Side-chain changes in a nanobody against a Shewanella OmpA-like protein

The starting design is a nanobody of 114 residues, set against an OmpA-like domain-containing protein from Shewanella with all three of its CDR loops touching the target. Every complex described here is a computed model, so the outcomes drawn from them are predictions, not measurements.

The target sequence, which may be one domain of the protein: MRILAVILMLMSVKSWANCDSNNDLGGISFDKNSSYFGKAASQVLDAILDPTAPGYLRLEFAINSNEGDEQLRQYNLWLAQRRIDRVREYLGNKGFAAPVVSLIRTAATDTSRNLQLVWCEESDSAPKSLVADR

The starting nanobody: QVQLVESGGGLVQAGGSLRLSCAASGSISNFFSYGWYRQAPGKQRELVAAITSRGRITYADSVKGRFTLSRDNAKNTVYLQMNSLKPEDTAVYYCNVLRRGQYWGQGTQVTVSS

Here is the predicted structure of the unmutated complex.
Amino acid sequence: MRILAVILMLMSVKSWANCDSNNDLGGISFDKNSSYFGKAASQVLDAILDPTAPGYLRLEFAINSNEGDEQLRQYNLWLAQRRIDRVREYLGNKGFAAPVVSLIRTAATDTSRNLQLVWCEESDSAPKSLVADR
Amino acid sequence: QVQLVESGGGLVQAGGSLRLSCAASGSISNFFSYGWYRQAPGKQRELVAAITSRGRITYADSVKGRFTLSRDNAKNTVYLQMNSLKPEDTAVYYCNVLRRGQYWGQGTQVTVSS
């Protein structure tokens, strides 16, 4: 019987344990009922294409939880995901090489239609407990 | 901590030129972008020009061909050469470094009179 020690190496996923800080890189705005963004937003995305430290990009979008009936809430969730997908596609086509994760959250009064860009820089030191330090 | 010191703003007639400087404290070799934003009264802050650590330069369409961004690595300084200035270029100009978050200078006023 061979010992299956390989699984222990997968349990130390660095990106989860080594995120020391959330760094606000700004954001981009969308027009009502659109998942497309213009040249001003693409210029903001172009400014972040060349990360030189280890880390990952988090795309954050808020939808208004107090709007309308269930059909409208489902539409807004679908649109938020389409907006995220457009940004992921743009970054991929431009050669952005760092990992990208996304988060859609609900906010009672947020109508900004703003996608926030957050950089989580990976520490070059030993990993810390994410919960205990914050 | 990164501190940014801007200089070079002022009052100029339309068609004139100004050169803005922004010096960063310490080494900033690991940045996403380094450059300039501006904010006119009642408007949102907008990108003017920025350079990435690998030398990619982006300009706003409204300034392309008139403004030139350059970087002096030895001095940790970026320069914005602004030519053919127009009244609509009137704004507070902010130096920005995008690294472990956003670092901003205090702003320097540029006023272009007709």
């Amino acid at each position: 019987m061979r010992i299956l020690a390989v699984i222990l190496m997968l349990m130390s996923v660095k990106s989860w344990a080594n995120c020391d800080s959330n760094n606000d890189l700004g954001g981009i705005s969308f027009d009502k009922n659109s998942s497309y963004f213009g040249k001003a937003a693409s210029q903001v995305l172009d400014a972040i294409l060349d990360p030189t430290a280890p880390g990952y990009l988090r795309l954050e979008f808020a939808i208004n939880s107090n709007e309308g009936d269930e059909q409208l809430r489902q539409y807004n969730l679908w649109l938020a995901q389409r907006r995220i997908d457009r940004v992921r596609e743009y970054l991929g086509n431009k050669g952005f090489a760092a990992p990208v994760v996304s988060l859609i959250r609900t906010a009672a009064t947020d109508t900004s239609r703003n996608l926030q860009l957050v950089w989580c820089e990976e520490s070059d030191s030993a990993p810390k407990s994410l919960v205990a330090d914050r | 901590q990164v501190q940014l010191v801007e200089s070079g703003g002022g009052l100029v007639q339309a068609g004139g030129s100004l050169r803005l400087s922004c010096a960063a404290s310490g080494s900033i070799s690991n940045f996403f972008s380094y450059g300039w934003y501006r904010q006119a009264p009642g408007k949102q802050r907008e990108l003017v020009a920025a350079i990435t650590s690998r030398g990619r330069i982006t300009y706003a369409d409204s300034v392309k061909g008139r403004f030139t961004l350059s970087r002096d690595n030895a001095k940790n300084t970026v320069y914005l050469q602004m030519n053919s200035l127009k009244p609509e270029d009137t704004a507070v100009y902010y130096c920005n470094v995008l690294r472990r978050g956003q670092y901003w200078g205090q702003g320097t006023q540029v006023t272009v009179s007709s």

Numbering runs sequentially along each chain and follows no antibody scheme. CDR1 lies against nonpolar target residues around Leu25 and Ile48, CDR2 meets a helix and the following loop that carries Asp50, and CDR3 reaches the strand residues Leu25 and Glu121. From the framework, the binder's Asp61 forms a salt bridge with the target's Lys39. Each round makes one change to the binder and is compared with the reference, the best design so far.

Round 1 makes S33I in CDR1, where serine rests against Ala47 on the target's helix. The design ranks far lower, and the model cannot place it with confidence. Isoleucine branches right beside the backbone, which may be an awkward shape so close to the helix.

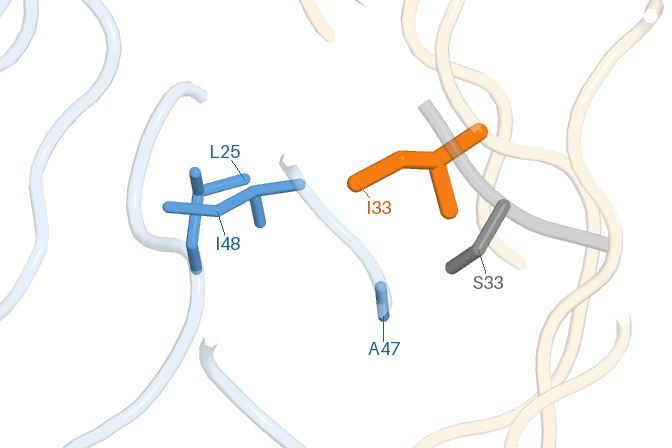
S33I near the target's Leu25, Ala47 and Ile48, with the old side chain in gray, the new one in orange and target residues in blue. Here and below, any dashes link polar atoms that lie close in one sampled model; the text goes by what most predictions agree on, which may be fewer bonds.

Round 2 tries R100Y in CDR3. The arginine lies against the target's Glu121 and forms a salt bridge with it. The predicted effect is negative. Tyrosine still touches Glu121 but has no positive charge to pair with it, which probably accounts for the loss.

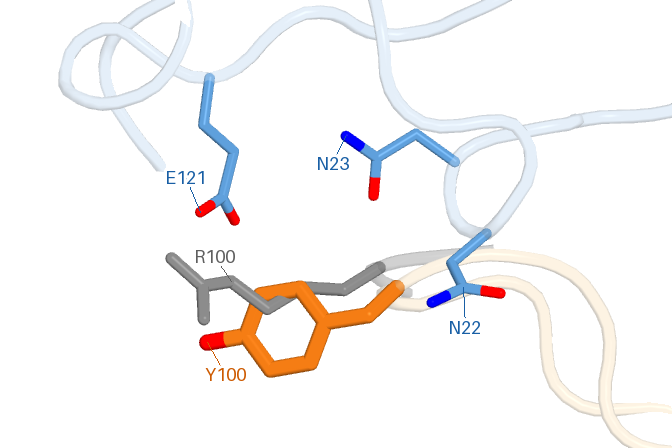
R100Y with the target's Asn22, Asn23 and Glu121.

In round 3, R56Q replaces a CDR2 arginine that leans on the target's Leu49 and makes a salt bridge with Asp50. The modelled interface deteriorates sharply, leaving no reliable arrangement of the two chains. Glutamine is polar but shorter and neutral, so it likely cannot stand in for the charge pair.

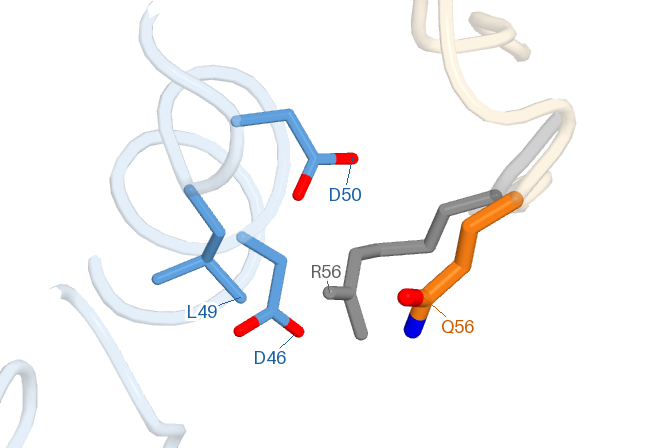
R56Q with the target's Asp46, Leu49 and Asp50.

Round 4 brings S29G to CDR1, at a serine that only grazes the target's Thr52. The ranking is essentially unchanged, and the starting design remains the reference. Glycine makes no lasting contact, while the binder's neighboring Asn30 now packs against that threonine. The serine side chain appears to contribute little.

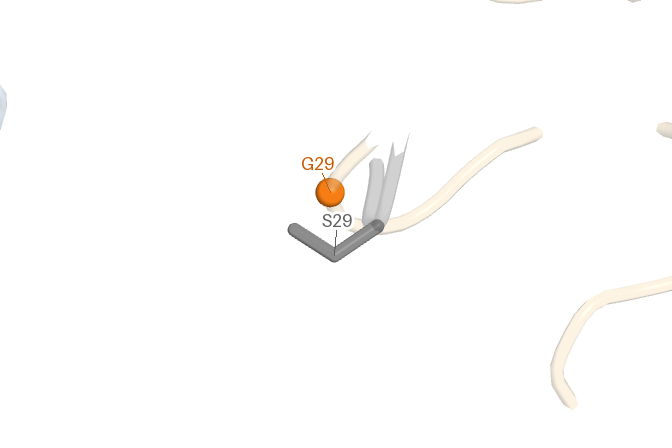
S29G, with no target residue near enough to be drawn.

Round 5 tests R54T in CDR2, where arginine rests on the target's Asp50 without a salt bridge. This design ranks lower. Threonine keeps the contact and even adds a hydrogen bond to Asp50, so the contacts do not explain the drop. An extra hydrogen bond is no guarantee of a better design.

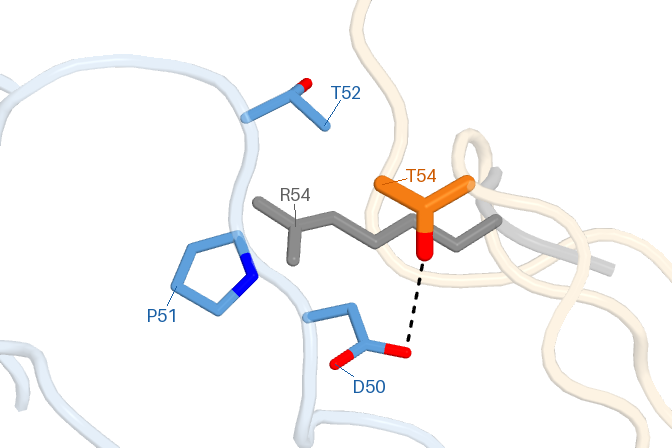
R54T with the target's Asp50, Pro51 and Thr52.

The change in round 6 is L98F, at a CDR3 leucine that sits against the target's Leu25. The predicted effect is strongly negative, and no dependable binding geometry emerges. Both side chains are hydrophobic, which suggests that the larger, rigid ring does not fit the space leucine fills.

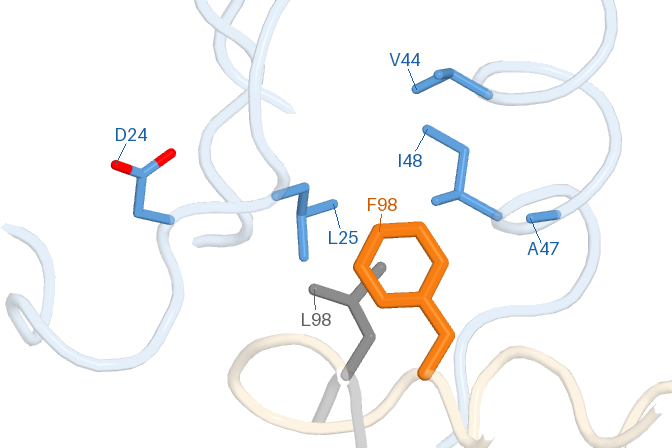
L98F with the target's Asp24, Leu25, Val44, Ala47 and Ile48.

Round 7 makes F32I in CDR1. The phenylalanine nestles among the target's Leu25, Ile48, Pro51 and Trp119. With isoleucine the design ranks much lower, and its placement becomes uncertain. A broad aromatic ring can span these nonpolar residues, whereas a smaller branched side chain probably leaves part of the patch uncovered.

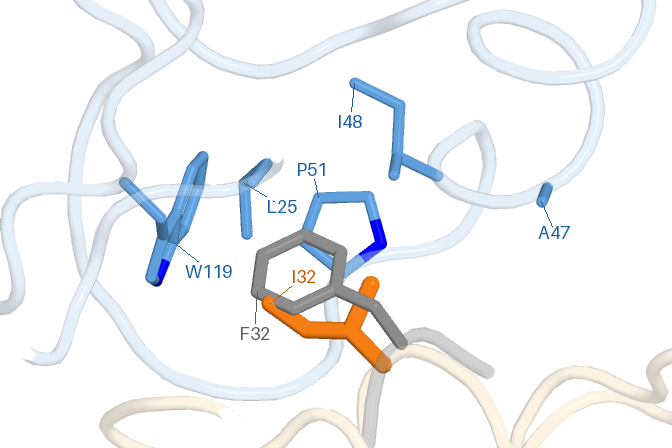
F32I with the target's Leu25, Ala47, Ile48, Pro51 and Trp119.

Round 8 returns to the binder's leucine on the target's Leu25 with L98D. The modelled interface deteriorates severely, with no trustworthy complex to inspect. Burying a carboxylate against nonpolar surface is generally costly. Taken with the phenylalanine result, this suggests that the position needs both the right size and a hydrophobic character.

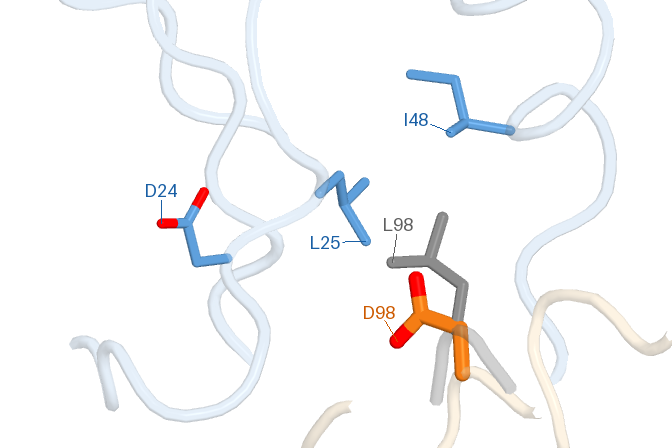
L98D with the target's Asp24, Leu25 and Ile48.

In round 9, R56W puts tryptophan in place of the arginine that touches the target's Leu49 and pairs with Asp50. The design ranks lower, and the model settles on no clear placement. The drop is smaller than with glutamine, perhaps because a large ring can offer Leu49 some cover, but neither replacement supplies the charge.

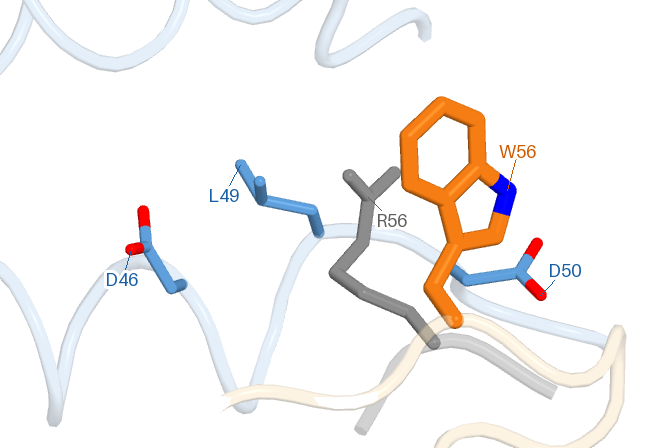
R56W with the target's Asp46, Leu49 and Asp50.

Round 10 tries S33R, again at the serine resting on the target's Ala47. A large negative effect is predicted, and the docking is unreliable. Arginine may bring too much length and charge to a spot where alanine offers it no partner.

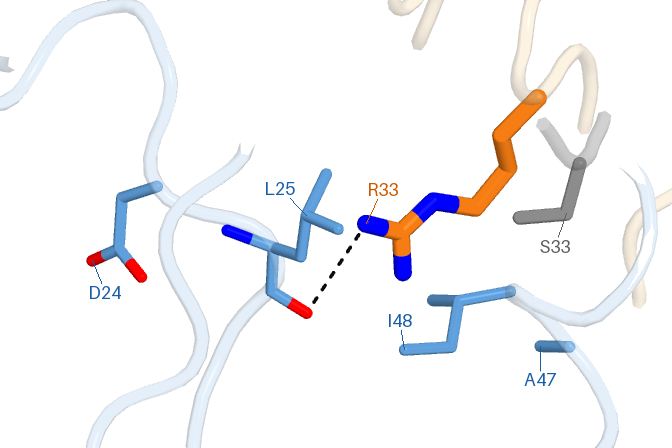
S33R with the target's Asp24, Leu25, Ala47 and Ile48.

Round 11 applies R100I to the arginine paired with the target's Glu121. The modelled interface deteriorates, and the binder's position is left in doubt. Isoleucine, like tyrosine, is uncharged, which strengthens the inference that the salt bridge matters.

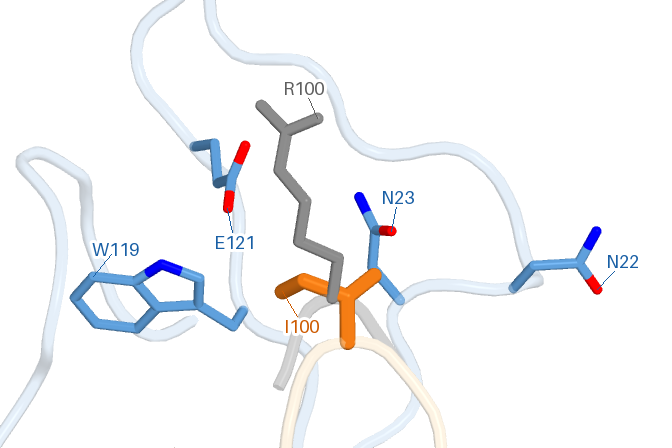
R100I with the target's Asn22, Asn23, Trp119 and Glu121.

Round 12 makes S53G in CDR2, where serine only brushes the target's Asp50 and Thr52. The design ranks higher and becomes the reference. Glycine brushes the same two residues, so the contacts give no reason for the gain. One possibility is that its freer backbone lets the loop settle more comfortably.

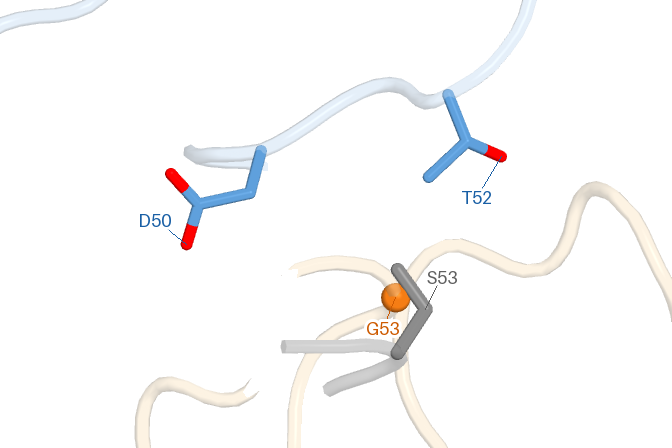
S53G with the target's Asp50 and Thr52.

Round 13 adds R99L in CDR3, at an arginine with no consistent target contact. The predicted effect is positive, and the change is carried forward alongside S53G. Leucine makes only a glancing contact with the target's Leu25. That seems too little to explain the result, though replacing an unpaired charge near a nonpolar patch may help.

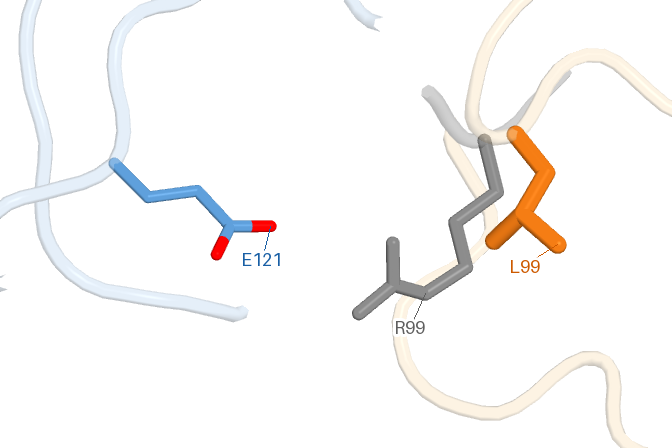
R99L with the target's Glu121.

Round 14 tests R54L. In the current reference, this arginine lies against the target's Asp50 and Thr52 and donates a hydrogen bond to the backbone of Pro51. The modelled interface improves, and the reference now carries S53G/R54L/R99L. Leucine gives up the hydrogen bond but keeps both packing contacts. It may cover this loop better than the short threonine of round 5, although that change was made on a different reference.

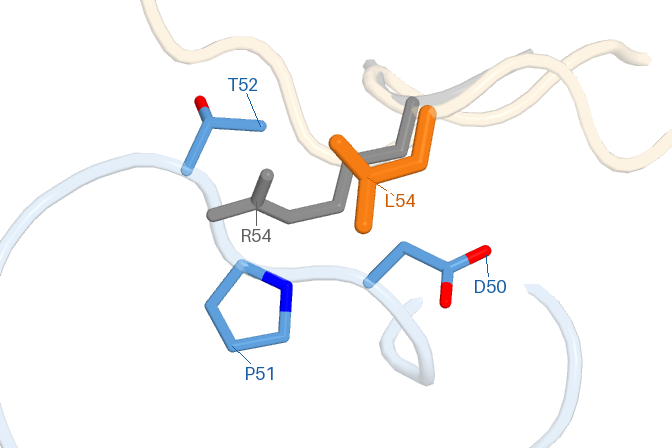
R54L with the target's Asp50, Pro51 and Thr52.

In round 15, S33Q alters the serine that still sits on the target's Ala47. The predicted effect is neutral, so serine stays. Glutamine keeps the contact with Ala47, which argues against size alone as the problem for isoleucine and arginine. A flexible, uncharged polar side chain seems acceptable, at least in this newer reference.

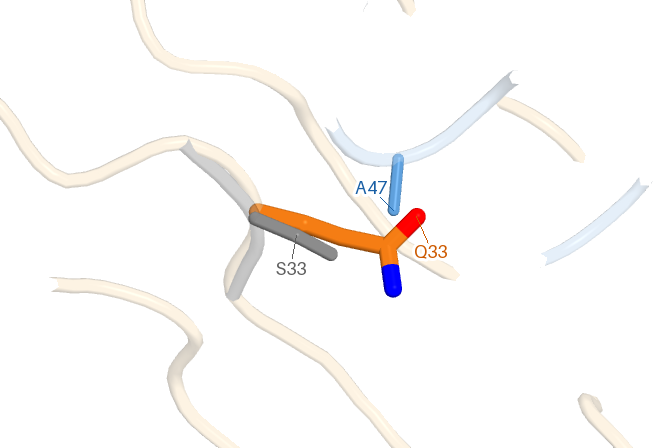
S33Q with the target's Ala47.

Round 16 makes G101M in CDR3, where the glycine backbone forms a hydrogen bond with the backbone of the target's Asp24. The design ranks lower. Methionine only skims Asp24, and the hydrogen bond is gone. Adding a side chain probably hinders the close approach or loop shape that the bond requires.

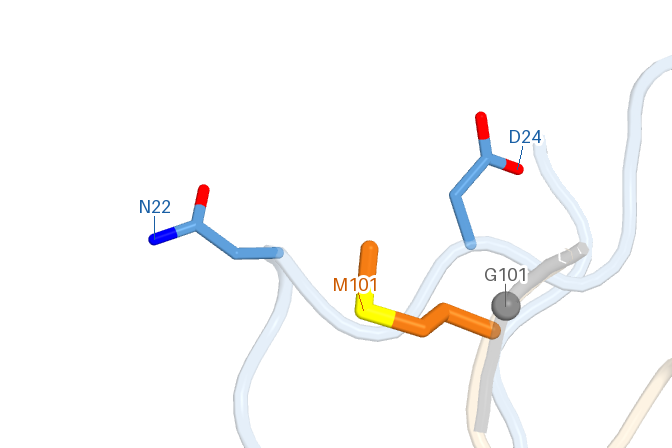
G101M with the target's Asn22 and Asp24.

Round 17 repeats L98F on the updated reference, in which leucine still contacts the target's Leu25. The modelled interface deteriorates badly, again without a credible placement. The intervening changes, including the one next door at position 99, have apparently made no room for the ring.

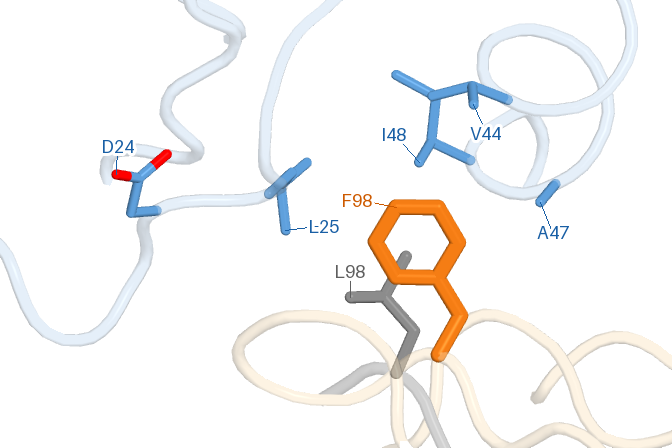
L98F with the target's Asp24, Leu25, Val44, Ala47 and Ile48.

Round 18 tries R100F. The arginine now rests on the target's Asn22 and hydrogen-bonds to Asn23, as well as pairing with Glu121. The predicted effect is heavily negative, and the complex is poorly defined. Phenylalanine can supply neither polar interaction, and having more contacts to lose may be why the drop exceeds those with tyrosine and isoleucine.

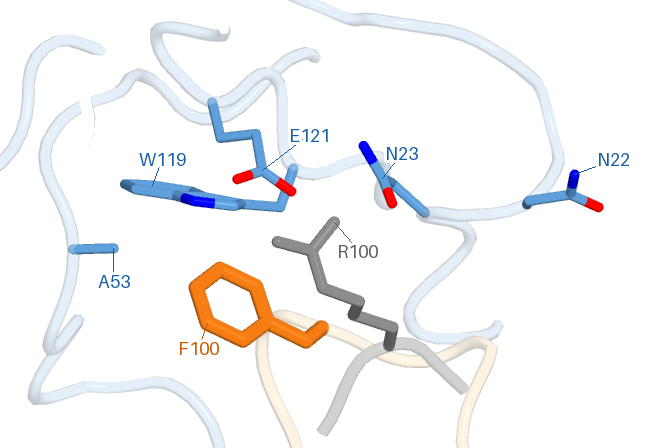
R100F with the target's Asn22, Asn23, Ala53, Trp119 and Glu121.

The best design overall is the reference from round 14, S53G/R54L/R99L. It ranks far higher than the starting design, and its interface is modelled with confidence.

Its sequence: QVQLVESGGGLVQAGGSLRLSCAASGSISNFFSYGWYRQAPGKQRELVAAITGLGRITYADSVKGRFTLSRDNAKNTVYLQMNSLKPEDTAVYYCNVLLRGQYWGQGTQVTVSS

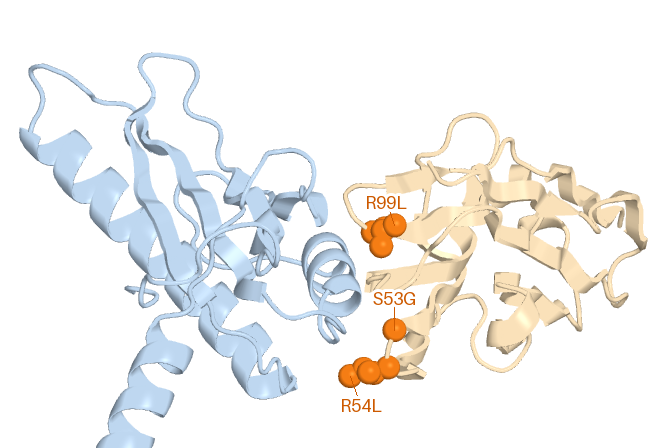
The final complex, with the target in pale blue, the binder in pale orange and side chains that differ from the start as orange spheres.

For this target, the predictions favor a well-fitted hydrophobic center with charge pairs around it. The binder's aromatic Phe32 covers the target's Leu25, Ile48, Pro51 and Trp119, and its Leu98 adds a medium-sized aliphatic contact on Leu25. Its Arg56 and Arg100 supply positive charges for the target's Asp50 and Glu121, while Gly101 allows a backbone hydrogen bond to the target's Asp24. The binder's Asp61 keeps its salt bridge with the target's Lys39, and its Asn30 and Thr52 keep hydrogen bonds to the target's Thr52 and Asp50, respectively, but these three positions are untested.

The predicted gains come at the margins of the binder's interface, from glycine at 53 and leucine at 54 and 99, and position 33 accepts the neutral polar serine or glutamine. The predictions weigh against a smaller branched residue at 32, isoleucine or arginine at 33, threonine at 54, a ring or an acid at 98, a long side chain at 101, and loss of the positive charge at 56 or 100.